The target is cytidylate kinase from Ignicoccus hospitalis.

Target sequence: MTVVVISGPPGSGKSTVAKKLASELGLRFVSAGSVFRKLAEEIGVSLLELNEMALKDPEIDLRIDRMVLEEARRGNVVIEAHLGGWVAAPYADVNVYLTAPLEERAKRIARRDGISYEEALEEILSREEVQWIRFRKLYGFDVASLEIFDLVVNTALMGPEAVVETIKRMLL

Starting minibinder sequence: SIEEILAGLSPEELREIAEILLERQGGSDPAISVFSRLVLRILERYPGDADYREVAIRYLAKAIRRAAQ

The two are predicted to dock like this:
């Protein structure tokens, strides 16, 4: 049973790497974002509303974490997450963090979503600020701590193919 | 497995192991420090939750394996 967890901030390339890895190894692909969207749909709220609810109601976080844990327990999966991957990380055969400089991440998001650089930057800072504040206050733990990851990559310096190949070698 | 052994322990026993690892090796091994602190925080924040207890056990197992290297 193979479990890979790939974490990282928006624009780090984590979705590209996770999907490619899952495809090449014949593994399932699950994103924490898709789990979050599924929950929002189930309870009839927007993603923004669900995120705001999660700041006030810890049951939302518990439900998301349990959904992610169930996927990790099933195995043969690549789980892609921003900060919420910490619950699945101890199930991982390889636990990966992908990052890139803020400017590079904003440029990637601007191109991907067809928005201005300034809009992409504001979106990144807004999302990261909320997520970091929530997790840091609850756990006193910086999820960007290198110590929990087996592999940390600056994707401005290493493309998705090379990252995937590195992960495959670590699984062997 | 280490995880199976740990699963048979009380929360107090799990906490004691994490505290010992943190005290003995946390200052010299940052990974043991991080794993042990995560265990303690999970057990404090989610007392009695079976899913989070399993997460804590797996982080504790990682700390133990690292300490044995």

All structures here, and every gain, loss or unchanged result, are computed estimates rather than measurements.

## Design 1

With A31S and L38I, both in helix 3, the minibinder is a better predicted binder. S31 hydrogen-bonds to target E147, which alanine only grazed. I38 keeps leucine's contact with target F141 and adds W86, a suitable aromatic setting for a branched hydrocarbon. Either mutation could be responsible, and both enter the working design.

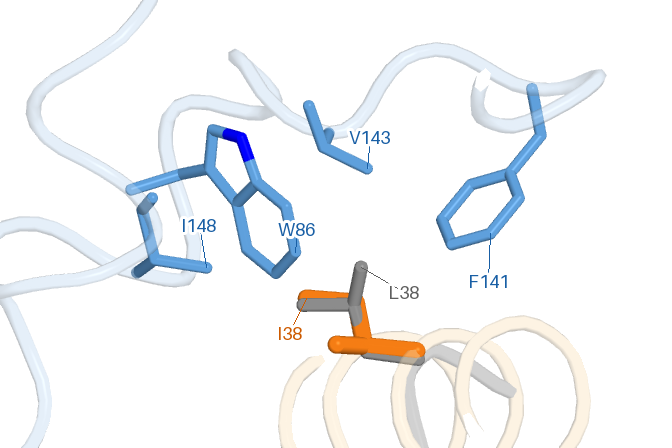
L38I, with the old side chain in gray, the new in orange, and target W86, F141, V143 and I148 in blue. Here and below, any dashes link polar atoms that lie close in one sampled model; a bond that most other predictions lack is treated as absent in the text.

## Design 2

S31A, I38N and R58N give a poorer predicted binder. The hydrogen bond to target E147 disappears, and polar N38 leaves target W86 and F141 to bond with the V143 backbone. In helix 4, N58 still lies against target P90 and Y91. Binder R41 gains a salt bridge to target D142, apparently too little compensation, and the working design stands.

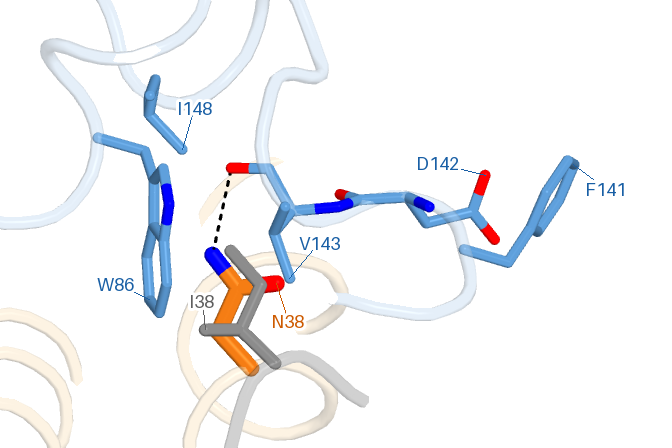
I38N near target W86, F141, D142 and V143.

## Design 3

When S31A and R58N are made with I38 retained, the modelled interface again deteriorates, so a decline does not require I38N. N58 adds a hydrogen bond to target Y91, but A31 cannot make serine's bond to target E147, and binder E54 stops packing against Y91. Neither mutation is isolated, and neither is kept.

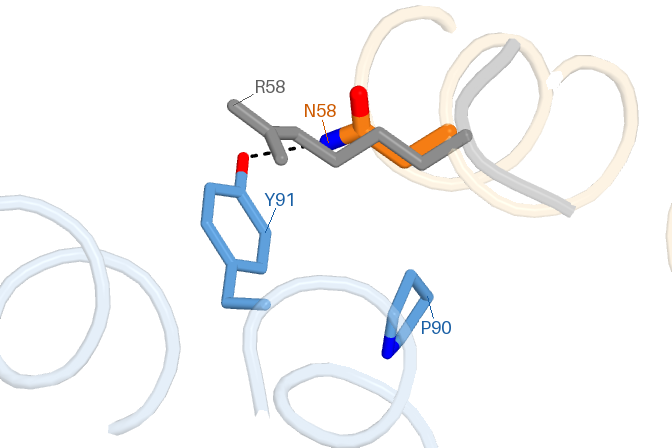
R58N beside target P90 and Y91.

## Design 4

Combining I38Q, R41W and Y52N produces a far poorer predicted binder, which is discarded. Previously, I38 touched target W86 and F141, R41 bonded to the target Y139 backbone, and Y52 met target L62, D65 and W86. The mutant cannot be placed reliably on the target, so there are no new contacts to explain the loss.

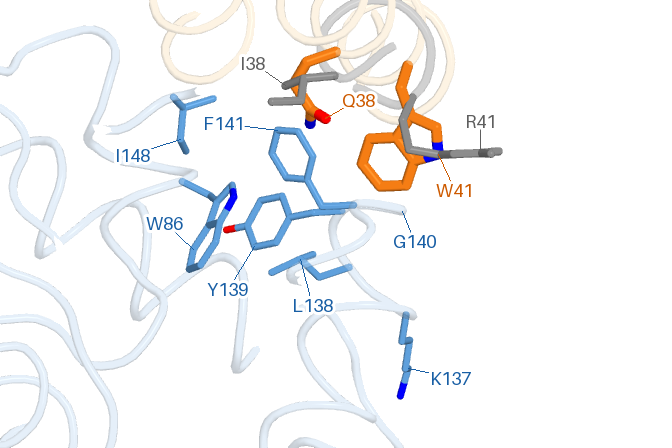
R41W and I38Q, with target W86, Y139, G140 and F141.

## Design 5

The mutations I38M, E54Y and R58E make the modelled interface deteriorate sharply, and none is retained. No dependable binding geometry emerges. Tyrosine cannot reproduce the salt bridge from E54 to target R73, and R58E reverses a charge beside target P90 and Y91. These are plausible costs, although methionine could also disturb the packing against target W86 and F141.

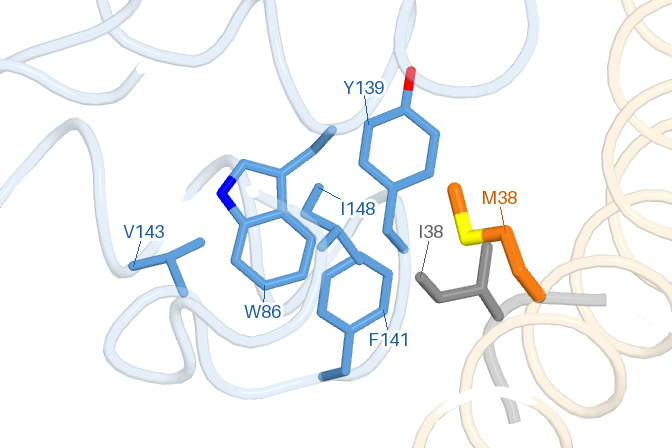
I38M, with target W86, Y139, F141 and I148.

## Design 6

With I38N, V39A and Y52F, the modelled interface improves. Removing the hydroxyl at position 52 in helix 4 ends a hydrogen bond to target D65. The ring keeps target L62 and exchanges D65 and W86 for R66 and Y139, whose hydrocarbon portions may suit phenylalanine.

N38 touches target F141 but not W86, position 39 has no consistent contact before or after, and binder S31 loses its hydrogen bond to target E147. The gain cannot be assigned to one mutation, and all three join the working design.

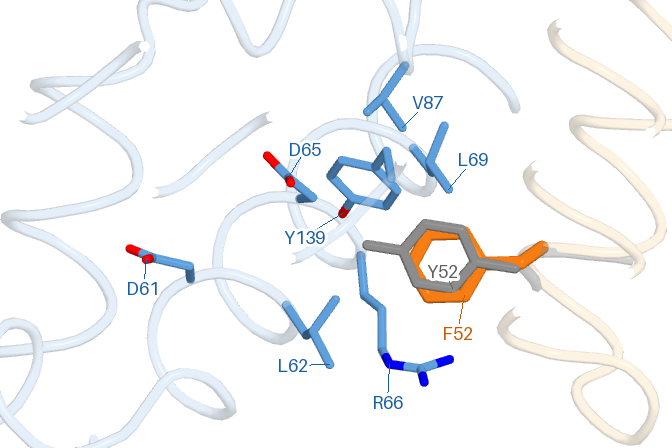
Y52F among target L62, D65, R66 and Y139.

## Design 7

S31A, E54D and R58N leave predicted binding essentially unchanged. The shorter D54 preserves the salt bridge to target R73 and the hydrogen bond to Y91, while N58 remains against target P90 and Y91. S31 now has no hydrogen bond to lose, which may explain the contrast with design 3. The working design stays as it is.

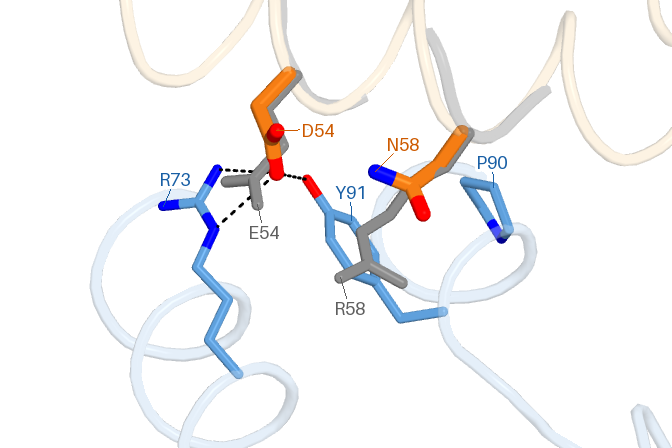
E54D and R58N facing target R73, P90 and Y91.

## Design 8

Pairing Q25F with E54D and R58N yields a comparable predicted binder, which is not adopted. Position 25, in helix 2, makes no lasting target contact with either side chain. D54 again holds target R73 and Y91, and N58 keeps arginine's packing partners, suggesting that an acid of either length serves at 54.

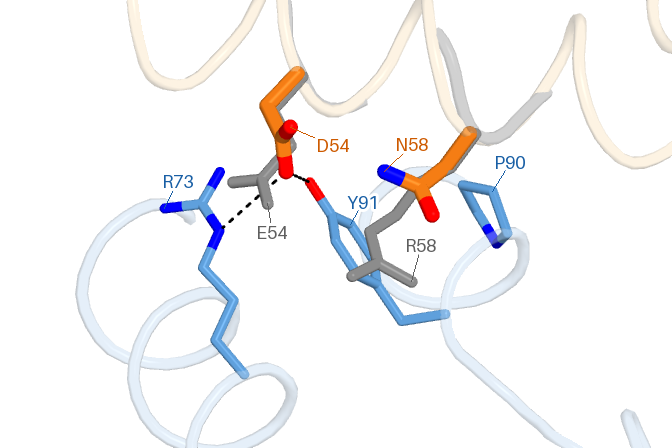
E54D and R58N alongside target R73, P90 and Y91.

## Design 9

After Q25Y, N38M and R41I, the modelled interface deteriorates. Y25 does not engage the target, and M38 adds target W86 to the F141 contact. I41 also reaches F141, but cannot replace arginine's hydrogen bond to the target G140 backbone, and binder Y46 loses its bond to the target L138 backbone. Extra nonpolar contact seems not to offset these losses, and the mutations are dropped.

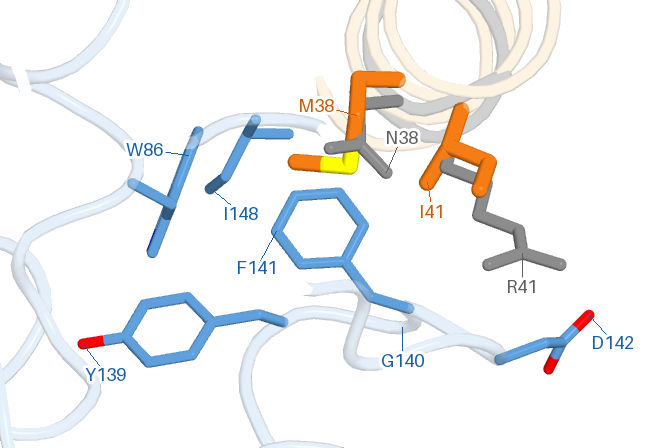
R41I and N38M near target W86, G140 and F141.

## Design 10

The design carrying R41S, E54L and R58L is a poorer predicted binder and is set aside. S41 bonds to the target backbone at Y139 instead of G140. Both leucines maintain packing around target Y91, but the salt bridge from position 54 to target R73 is gone, as is that from binder D51 to target R66. Reduced charge pairing is a likely contributor.

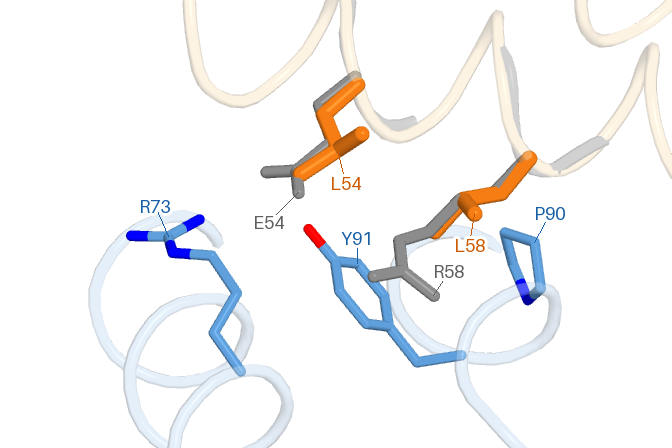
E54L and R58L beside target R73, P90 and Y91.

## Design 11

V34T, M35 in place of phenylalanine (F35M) and Y46F together give a better predicted binder, which becomes the working design. T34 and M35 both contact target I148, as their predecessors did, though position 34 leaves target E147. In the binder's loop, F46 retains target L62 and Y139 but gives up packing and a backbone hydrogen bond at L138. Binder Y59 newly reaches target I148, hinting at a better fit there, but the contacts do not clearly explain the gain.

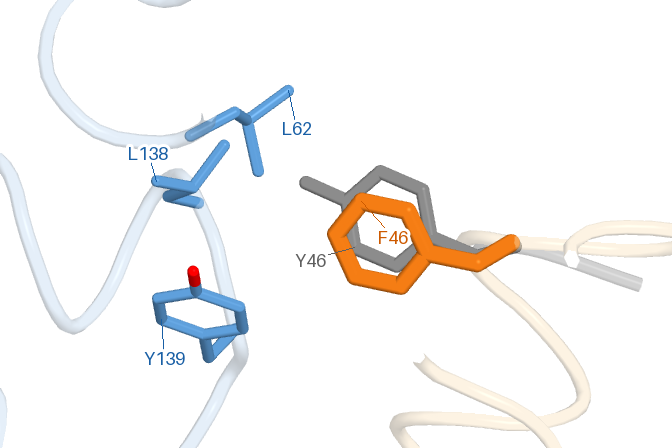
Y46F among target L62, L138 and Y139.

## Design 12

Introducing I42W, V55N and R58W makes a much poorer predicted binder, with no trustworthy placement on the target. I42 had rested on target Y139 and F141, V55 on L69, and R58 on P90 and Y91. Two bulky rings may crowd these sites, and asparagine is a poor partner for leucine, but both explanations are conjecture. The working design is unchanged.

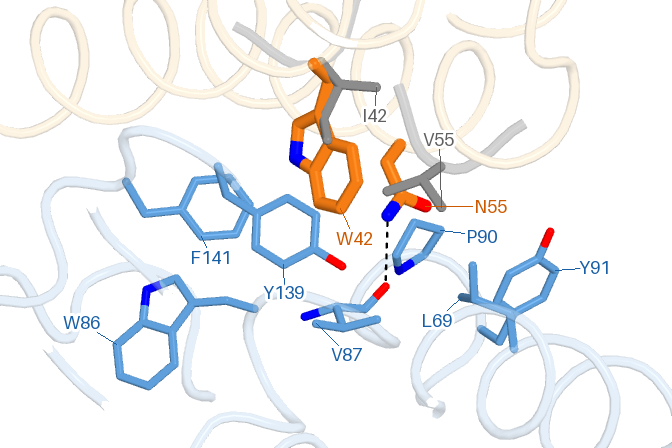
V55N and I42W, with target L69, W86, Y139 and F141.

## Design 13

Under N38G, R41A and R58Q, the modelled interface deteriorates substantially. G38 scarcely reaches target F141, and A41 touches that ring but forfeits the hydrogen bond to the target G140 backbone. Q58 keeps target P90 and Y91. Binder M35 and I42 also lose their previous partners, suggesting that helix 3 sits differently, perhaps helped by glycine's flexibility. Nothing is carried forward.

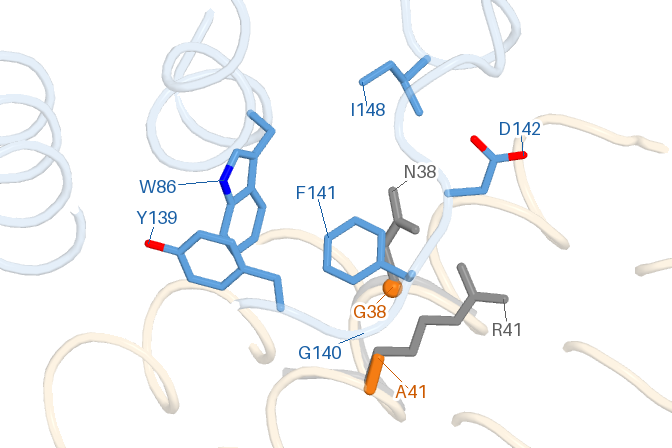
R41A and N38G near target Y139, G140 and F141.

## Design 14

M35L, F46R and K62L result in a poorer predicted binder and are not kept. L35 still meets target I148. R46 preserves contact with target L62 and Y139, but brings a charge to that largely nonpolar surface. The binder's new leucine at 62 stays on target P90 without lysine's hydrogen bond to the A92 backbone. Either the added charge or the missing bond could contribute.

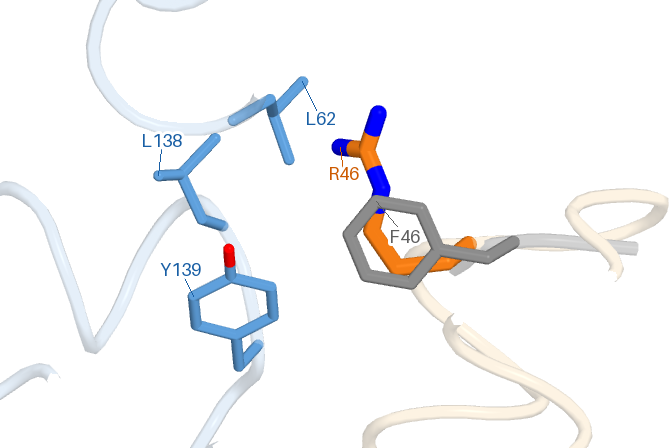
F46R beside target L62, L138 and Y139.

## Design 15

With E54F and V55F in helix 4, the modelled interface deteriorates greatly. F55 extends beyond target L69 to V87, P90 and F141, but F54 hardly contacts target Y91 and cannot hydrogen-bond to it. Target R73 loses its salt bridges to both binder positions 51 and 54. The broader packing apparently cannot replace these polar links, and both mutations are rejected.

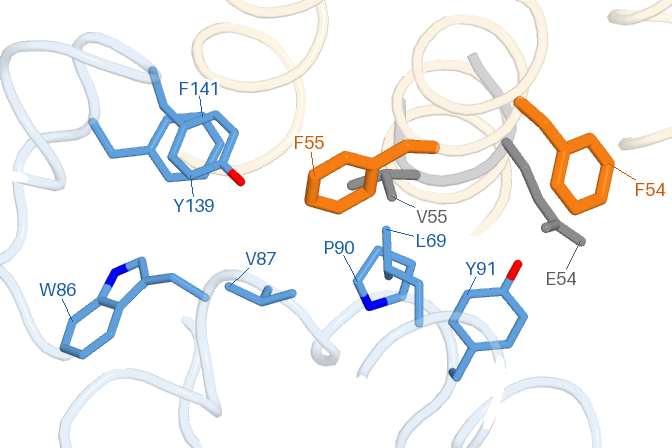
V55F and E54F, with target L69, V87, P90, Y91 and F141.

## Design 16

The P30N, M35A and R45E variant is a far poorer predicted binder, leaving the working design in place. N30 and A35 retain only marginal contact with target E147 and I148, respectively. R45 had donated hydrogen bonds to the target backbone at K137 and Y139, near the end of a helix, which glutamate's side chain cannot do. All three sites lose contact, so the cost may be shared.

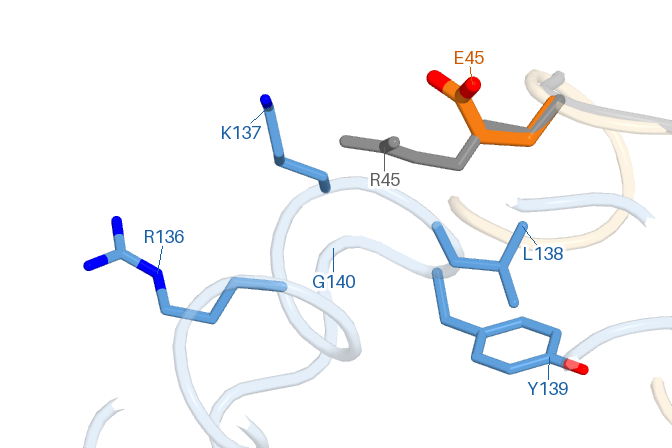
R45E near target K137, L138 and Y139.

## Design 17

S31A, M35Y and N38K cause the modelled interface to deteriorate severely. The three positions still touch target E147, I148 and F141, respectively, so their own contacts explain little. However, target Y139 loses packing from binder I42 and F52 and a backbone hydrogen bond from R45. The larger side chains may shift the binder at this site, and the mutations are discarded.

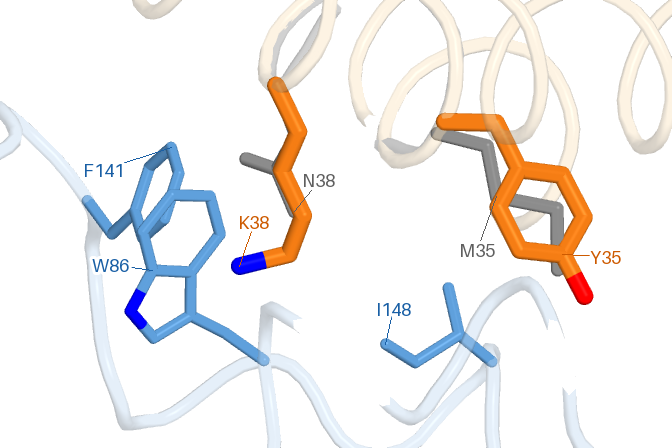
N38K and M35Y beside target W86, F141 and I148.

## Final design and target preferences

Design 11 is the best overall, a far better predicted binder than the start, with a confidently modelled interface. It carries A31S, V34T, F35M, L38N, V39A, Y46F and Y52F.

Final sequence: SIEEILAGLSPEELREIAEILLERQGGSDPSISTMSRNALRILERFPGDADFREVAIRYLAKAIRRAAQ

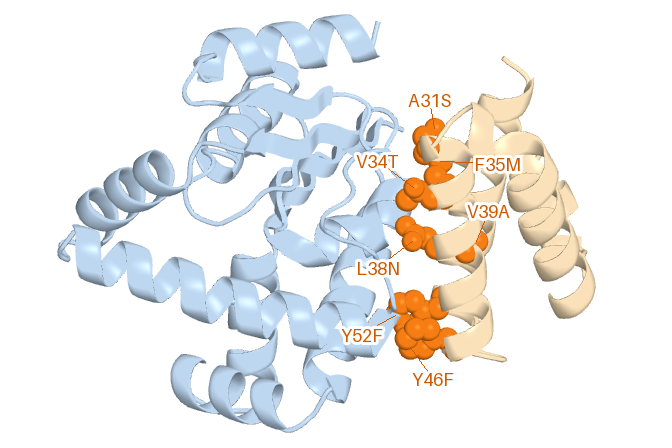
The final complex, with the target in pale blue, the binder in pale orange and side chains that differ from the start as orange spheres.

Because mutations were made in groups, preferences at single positions are inferences. The predictions favor a nonpolar center, with binder I42, F46, F52 and V55 covering target L62, L69, Y139 and F141. Beside it, binder T34, M35 and Y59 meet target I148, and R58 and Y59 lie against target P90. Position 38, next to target F141, accommodates isoleucine or asparagine, depending on the accompanying residues.

Around this center, the predictions favor acids at binder positions 49, 51 and 54, paired with target R66 and R73, with either glutamate or aspartate at 54. They also favor long hydrogen-bond donors at 41, 45 and 62 that reach the target backbone, while the binder's own R66 pairs with target D150.

They disfavor combinations that trade these polar links for hydrophobic bulk, place a charge at 46, or cut 35, 38 and 41 down to alanine or glycine. Tyrosine at 35 with lysine at 38 also fares badly, as do tryptophans at 42 and 58 with asparagine at 55.